# Minibinder variants against gluconolactonase

The target is gluconolactonase: MQATCQGKLRQNGPWRFRTAVRPDGRTLVCAESWAKRLTSFDVAADGKLSNRRVWADLVGPPDGICFDTEGAIWYADVPNACCRRVREGGELLDEVKLDRGAFACMLGGPDRTTLYVTAAKWFGMDKMDQMGGTGQVLSVEVETAGAGWPHG

The starting minibinder is: SEEEIKKIFKNMDLEQLLKMLIAMVMIKGPSLTLVDMKTGKKVKVSTKENLKWLKKAIKEEAKKGIPDDPELMKEIEELLKEV

The two are predicted to dock like this:
């Protein structure tokens, strides 16, 4: 049973930070951190997922992800302290390096061209209680605007 | 500052706001720092105050941008109670 990429859109949809839905509502992508992979599904009108396939193989474990208007994905990489923008297939388009683990990235701001990154010092799974007080929300301007969901 | 917190949520859609909420819960701690990477400007803010405005933004965005879906709204409201 795959806990992160299976299930109905409404139960595993937009509030799961490791998933993103393309603006047309027809494609869901989920981050598989251990496998270093983004996996996509077709989304039916009733929210059922089908046609599971690899969207990208990555060089690092993805955490929070988001789409932009060119259909690329920004993914956060906790252990490698960065966010990377990739196109379908995994080609690296852009990278933002940090001094601590990146947990999620989101596009917002006046033109949706501000990448907001939630970050904290990462000491490993067994020491998550040591992250307190190290949290940051970073902002950086990027060239391609956010795509969003729900998007008419 | 209240204005800098509100600026973060401007033009984020519901998906982005919910991801922000989940990530902030995972990070934990009574405060966090807003960092503008272009200028290096840093502002320390209360996590509680940031969550207050984030919850308001989530509720507002859910009402205006989503087709009427009472089950989704119920799930959002339940999530917001837990944080």
């Amino acid at each position: 049973m795959q806990a992160t990429c299976q299930g109905k859109l409404r139960q595993n949809g937009p509030w799961r930070f490791r998933t993103a839905v393309r603006p047309d509502g027809r494609t869901l992508v989920c981050a598989e951190s251990w496998a270093k992979r983004l996996t996509s599904f077709d989304v039916a009108a009733d929210g059922k997922l089908s046609n599971r396939r690899v969207w990208a193989d990555l060089v690092g474990p993805p955490d929070g992800i988001c789409f932009d208007t060119e259909g690329a994905i920004w993914y956060a990489d906790v252990p490698n302290a960065c966010c990377r923008r990739v196109r379908e297939g995994g080609e690296l388009l852009d990278e933002v390096k940090l001094d601590r683990g990146a947990f999620a990235c989101m596009l917002g701001g006046p033109d949706r061209t501000t990448l907001y990154v939630t970050a904290a010092k990462w000491f490993g799974m067994d020491k998550m209680d040591q992250m307190g007080g190290t949290g940051q929300v970073l902002s950086v301007e990027v060239e391609t605007a956010g795509a969003g969901w729900p998007h008419g | 500052s209240e204005e800098e917190i509100k600026k973060i949520f401007k033009n984020m859609d519901l998906e982005q706001l919910l991801k922000m909420l989940i990530a902030m819960v995972m990070i934990k701690g009574p405060s966090l720092t807003l960092v503008d990477m272009k200028t290096g400007k840093k502002v320390k803010v209360s996590t509680k105050e940031n969550l207050k405005w984030l919850k308001k933004a989530i509720k507002e965005e859910a009402k205006k941008g989503i087709p009427d879906d009472p089950e989704l709204m119920k799930e959002i409201e339940e999530l917001l109670k837990e944080v």

All structures and changes in binding described here come from computation, and none has been checked by experiment.

## 1. Asn11Leu/Lys38Tyr

In the starting design, the first reference, binder loop residue Asn11 rests against the target's Gly109 and Pro110 and hydrogen-bonds to their backbone, while its own backbone bonds to target Arg112. Lys38, in another binder loop, only grazes target Ser139. Is Asn11Leu/Lys38Tyr predicted to help, hurt or make no difference?

It hurts badly, and no reliable bound arrangement emerges. Leucine cannot make asparagine's side-chain hydrogen bonds, which may matter, but either replacement could be responsible.

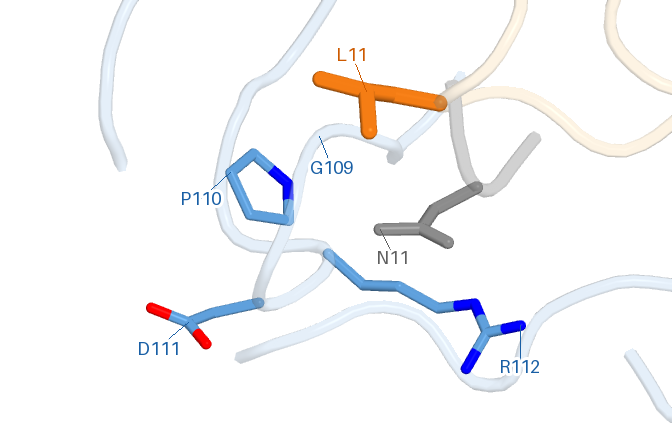
Asn11Leu, with the old side chain in gray, the new one in orange, and target Gly109, Pro110, Asp111 and Arg112 in blue. Each close-up shows one of several predicted models, with close polar atoms joined by dashes; the text goes by what most predictions agree on, which may be fewer bonds.

## 2. Met37Leu

Binder Met37, just past the binder's strand, lies against target Val96, Leu98, Leu138, Ser139 and Val140. Is the Met37Leu variant predicted to bind more strongly?

No, it appears to bind more weakly in the model. Leucine keeps the contacts with target residues 138 to 140, including a backbone hydrogen bond to Ser139, but loses Val96 and Leu98. This hydrophobic patch probably needs the reach of methionine's longer, unbranched chain.

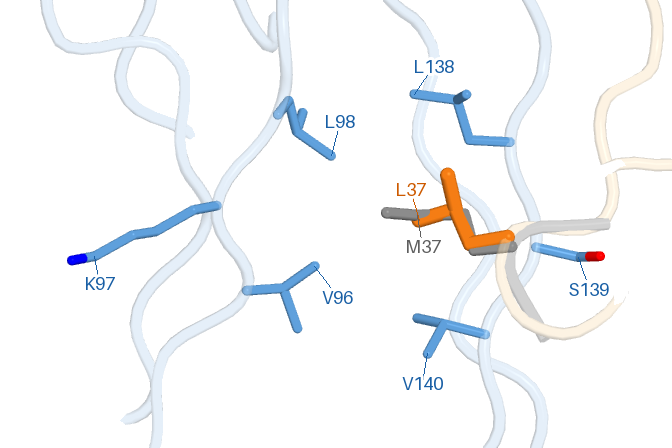
Met37Leu beside target Val96, Leu98, Leu138, Ser139 and Val140.

## 3. Ile66Arg

Ile66 sits in a binder loop against target Pro150. Is predicted binding worse or better with Ile66Arg?

Much worse, and the binder can no longer be placed with confidence. A proline ring offers a nonpolar surface, which plausibly suits isoleucine better than a long, charged arginine.

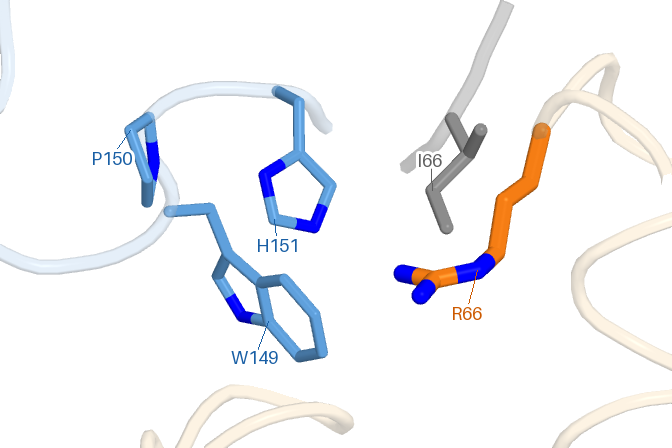
Ile66Arg beside target Trp149, Pro150 and His151.

## 4. Met12Val

Met12, in the loop before the binder's second helix, leans on target Tyr116. Is the Met12Val version expected to be a better binder than the reference?

No, it is predicted to be far poorer, with no dependable complex to inspect. Valine is also hydrophobic, but it may be too short to reach the tyrosine, or its branching may strain the loop.

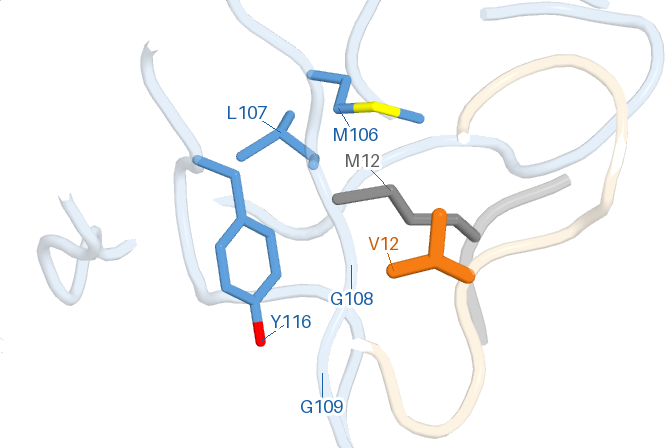
Met12Val near target Met106, Leu107, Gly108, Gly109 and Tyr116.

## 5. Gly29Leu

Gly29 lies between the binder's second helix and its strand, just brushing target Gly132 and Gly133. Does Gly29Leu improve predicted binding?

No, it makes it much worse, and the binder's placement becomes uncertain. Such faint contacts do not explain the loss. The turn may need glycine's backbone freedom, or may lack room for leucine.

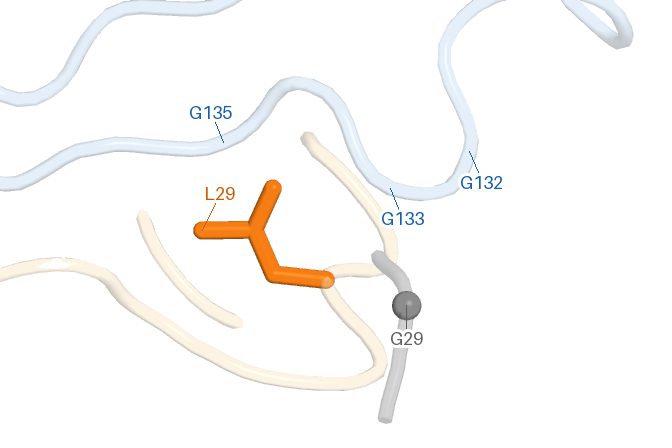
Gly29Leu near target Gly132, Gly133 and Gly135.

## 6. Gln16Asp

Gln16, on the binder's second helix, touches target Met106 and hydrogen-bonds to the backbone of Leu107. Does Gln16Asp help, hurt or leave computed binding unchanged?

It helps, and this variant becomes the reference. Aspartate keeps the Met106 contact, but the Leu107 bond is absent here, as are binder Lys10's bond to target Gly109 and binder Asn11's to Pro110. The contacts therefore do not explain the gain. A negative charge may suit the neighborhood of target Arg112, though no salt bridge is seen.

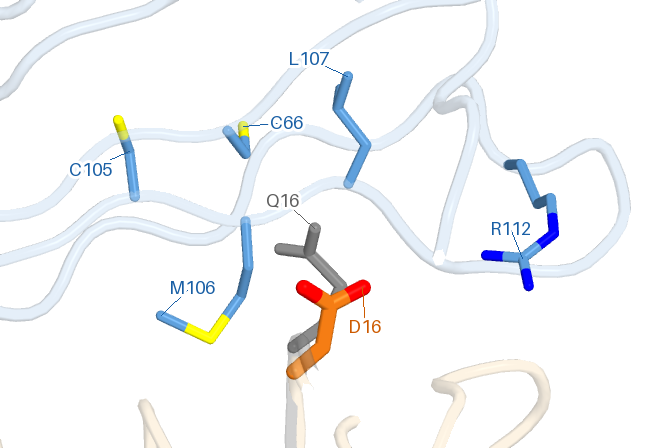
Gln16Asp among target Cys66, Cys105, Met106, Leu107 and Arg112.

## 7. Lys10Ser

Binder loop residue Lys10 now makes only glancing contact with target Gly109. Is the Lys10Ser variant predicted to bind more strongly?

No, it appears comparable, so lysine stays. Ser10 forms a backbone-to-backbone hydrogen bond with Gly109. That bond needs no particular side chain, which may be why the replacement matters little.

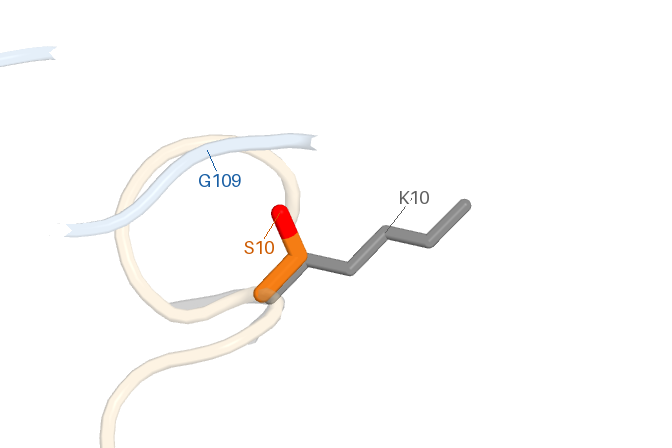
Lys10Ser next to target Gly109.

## 8. Ala23Thr/Gly65Thr

Ala23, on the binder's second helix, meets target Phe17 and Thr118, while Gly65, on its third, has no lasting target contact. Is modelled binding worse or better with Ala23Thr/Gly65Thr?

Better, and both replacements enter the reference. Thr23 keeps alanine's contacts, reaches target Phe103 and hydrogen-bonds to Thr118, while binder Thr65 meets target Trp149. Threonine's methyl and hydroxyl groups seem well matched to the partly aromatic, partly polar site around position 23, but the credit cannot be divided between the replacements.

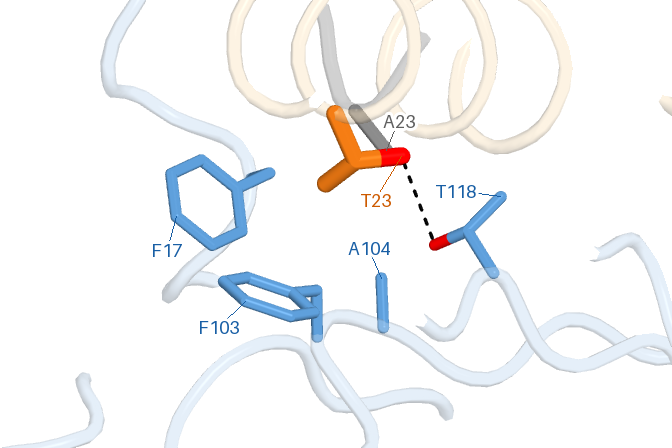
Ala23Thr among target Phe17, Phe103, Ala104 and Thr118.

## 9. Val35Gln/Leu72Ser

Val35, in the binder's strand, contacts target Gln136 and Leu138 and pairs its backbone with Val137 and Ser139. Leu72, on the binder's fourth helix, touches target Leu9. Would Val35Gln/Leu72Ser be expected to outperform the reference?

No, it is predicted to bind far more weakly. Gln35 keeps Leu138 and the Val137 bond but loses Gln136 and the bonds to Ser139, and Ser72 has no stable partner. Binder Met37 also leaves target Val96 and Leu98. Valine favors strands, so its removal may loosen the pairing, though losing Leu72 could contribute too.

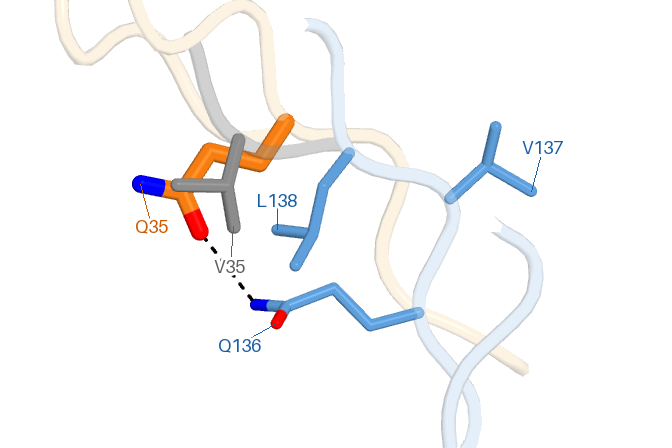
Val35Gln alongside target Gln136, Val137 and Leu138.

## 10. Glu75Ser

Glu75, on the binder's fourth helix, forms a salt bridge with target Arg10. Does Glu75Ser improve computed binding?

No, it is roughly neutral, and glutamate stays. Serine gives up the bridge and finds no lasting contact. Salt bridges open to water often contribute little, which may be the case here.

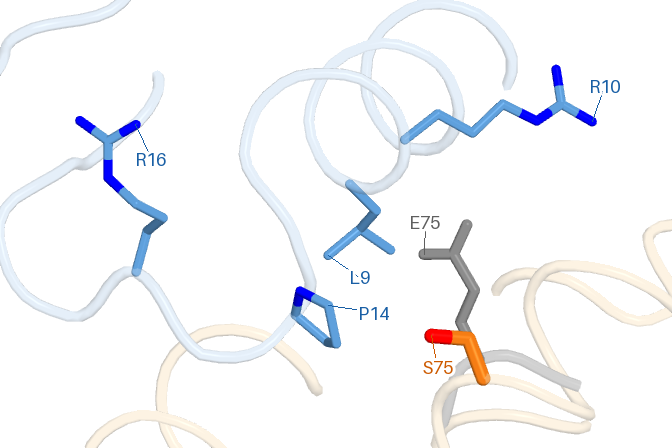
Glu75Ser near target Leu9, Arg10, Pro14 and Arg16.

## 11. Glu15Asp

Glu15, early in the binder's second helix, skims target Lys8, Thr19, Ala20, Val21 and Trp149. Is Glu15Asp predicted to be helpful, harmful or neutral?

Neutral, so it is not carried forward. The shorter aspartate gains a salt bridge with target Arg16, but the attraction may only repay the cost of drawing both charges away from water.

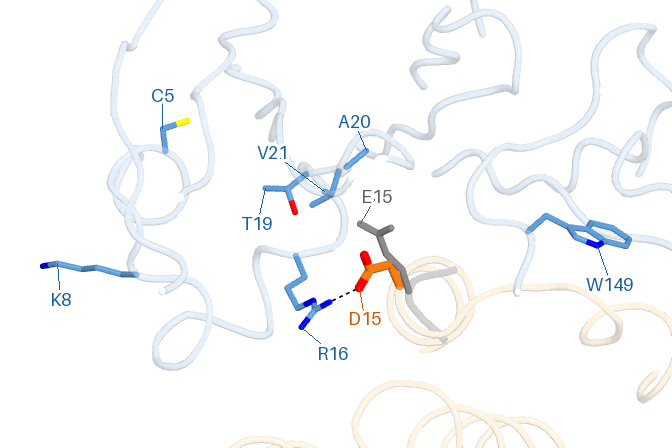
Glu15Asp among target Lys8, Arg16, Thr19, Ala20, Val21 and Trp149.

## 12. Asp16Lys

Binder Asp16 rests against target Met106. Is the charge-reversing Asp16Lys variant predicted to bind more strongly?

No, its modelled binding is far weaker. Lysine still touches Met106, and binder Met37 loses its packing against target Ser139, a small change for so large an effect. At position 16, negative aspartate ranks above neutral glutamine and far above positive lysine. This suggests a charge preference, although a preference for shorter side chains fits too.

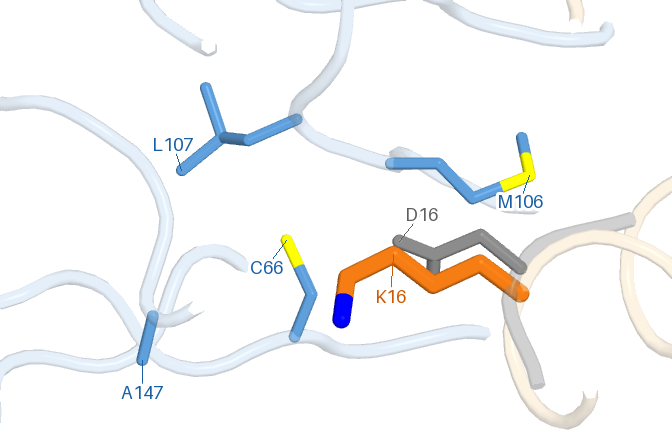
Asp16Lys beside target Cys66, Met106, Leu107 and Ala147.

## 13. Asp13Ser

Asp13, just before the binder's second helix, lies against target Gly148 and Trp149 and hydrogen-bonds to the latter's backbone. Is predicted binding worse or better with Asp13Ser?

Better, and Ser13 joins the reference. Serine itself keeps only the Gly148 contact, but its neighbors gain: binder Leu14 meets target Pro150, and binder Glu15 touches target Ala20 and bonds to the backbone of Val21. A smaller, uncharged residue may let the start of the helix settle more snugly.

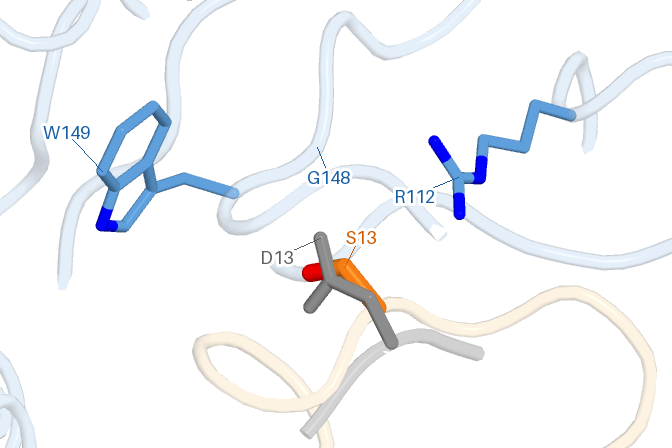
Asp13Ser near target Arg112, Gly148 and Trp149.

## 14. Thr23Ser

Binder Thr23 contacts target Phe17, Phe103 and Thr118, hydrogen-bonding to the last. Does the Thr23Ser version come out as a better binder in the predictions?

No, it is on par with the reference, which keeps threonine. Serine loses Phe103 but retains the rest, including the hydrogen bond. Threonine's methyl group thus seems dispensable, and any advantage over alanine more likely comes from the hydroxyl.

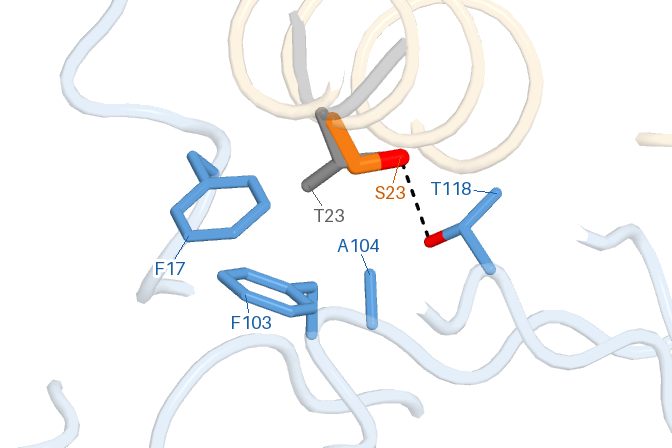
Thr23Ser among target Phe17, Phe103, Ala104 and Thr118.

## 15. Lys19Gln

Lys19, on the binder's second helix, runs along target Phe17 and Met106 and hydrogen-bonds to the backbone of Thr19 and Ile65. Does Lys19Gln improve modelled binding?

No, it changes little, and lysine stays. Glutamine keeps the packing and the Ile65 bond, trades target Thr19 for Cys105, and adds contacts with Gly64 and Ala104. The site seems to accept a long hydrogen-bond donor whether or not it is charged.

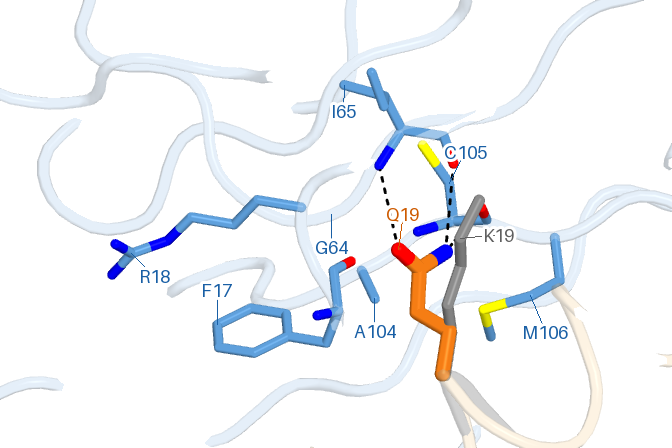
Lys19Gln among target Phe17, Gly64, Ile65, Ala104, Cys105 and Met106.

## 16. Asn11Met/Met37Gly

Binder Asn11 touches target Gly109 and bonds to its backbone, while binder Met37 covers the patch around target Val96, Leu98, Leu138 and Val140. Is Asn11Met/Met37Gly expected to help, hurt or do neither?

It hurts. Met11 lies against target Gly109, Pro110 and Arg112 but lacks the Gly109 bond, and Gly37 keeps only its backbone bond to target Ser139. Uncovering the patch is a likely cause, in line with Met37Leu, though the effect of Met11 is not isolated.

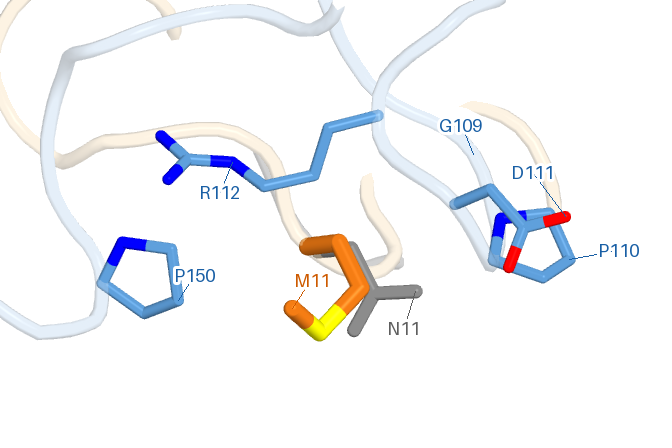
Asn11Met beside target Gly109, Pro110, Asp111, Arg112 and Pro150.

## 17. Leu14Ser/Leu34Phe

Leu14 opens the binder's second helix against target Pro150, and Leu34, in its strand, sits on target Val137. Is the Leu14Ser/Leu34Phe variant predicted to bind more strongly?

No, its computed binding is much weaker. Ser14 loses Pro150 and merely brushes target His151, while Phe34 stays on Val137. The whole binder shifts, and its Ser13 and Glu15 lose target Gly148 and Ala20, respectively. Lost hydrophobic packing, crowding by the phenyl ring, or both could be responsible.

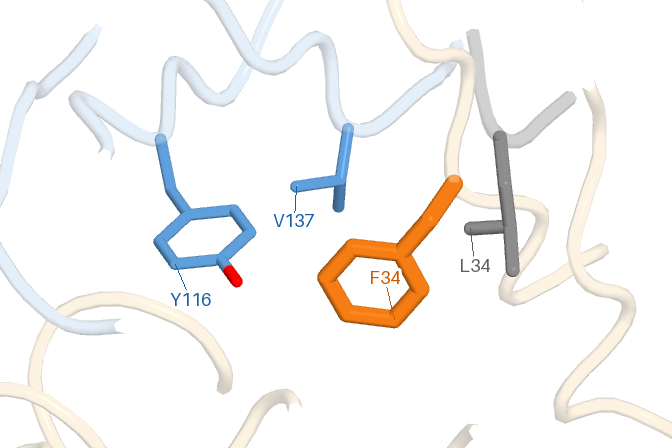
Leu34Phe beside target Tyr116 and Val137.

## 18. Ser31Gly/Leu32Val

At the start of the binder's strand, Ser31 scarcely reaches target Gly133, and Leu32 lies over target Gly135. Is predicted binding worse or better with Ser31Gly/Leu32Val?

Far worse. Gly31 grazes Gly135, Val32 contacts target Val137 instead, and binder Asp16 loses a bond it makes in the reference to the backbone of target Leu107. Glycine may make the strand too flexible, or valine may leave Gly135 poorly covered.

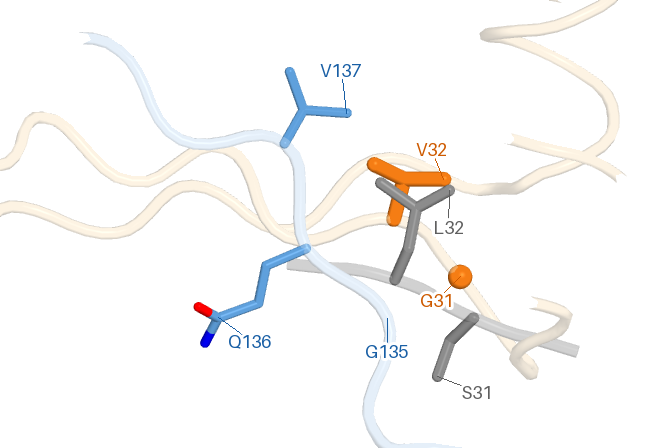
Ser31Gly/Leu32Val alongside target Gly135, Gln136 and Val137.

## Which design ranks highest?

Variant 13, carrying Asp13Ser/Gln16Asp/Ala23Thr/Gly65Thr, is the best overall and is predicted to bind far better than the starting design, with a confidently modelled interface.

Its sequence is: SEEEIKKIFKNMSLEDLLKMLITMVMIKGPSLTLVDMKTGKKVKVSTKENLKWLKKAIKEEAKKTIPDDPELMKEIEELLKEV

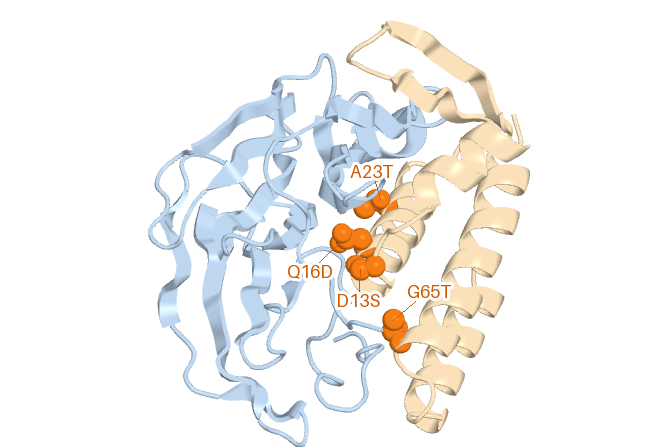
The whole final complex, with the target in pale blue, the binder in pale orange and the side chains that differ from the start as orange spheres.

## What does this target want from a binder?

The predictions favor a helix laid across target Phe17, Phe103, Met106 and Thr118. Along it, they favor aspartate at binder position 16, a long hydrogen-bond donor at 19, and threonine or serine at 23, with a small serine just ahead at 13. The gain at 23 is seen only together with binder Thr65, which finally rests on target Pro150, His151 and Gly152.

They also favor a binder strand paired with target residues 135 to 139, keeping Leu32, Leu34 and Val35 and followed by a far-reaching Met37. Binder Met12 and Ile66 are best left as nonpolar partners for target Tyr116 and Pro150, and binder Gly29 as glycine. The evidence for the strand residues, and for binder Asn11 and Leu14, comes only from paired replacements.

On the binder, the predictions disfavor lysine at 16, arginine at 66, bulk at 29 and shorter side chains at 12 or 37. They are largely indifferent to serine at 10, or to a salt bridge gained at 15 or lost at 75.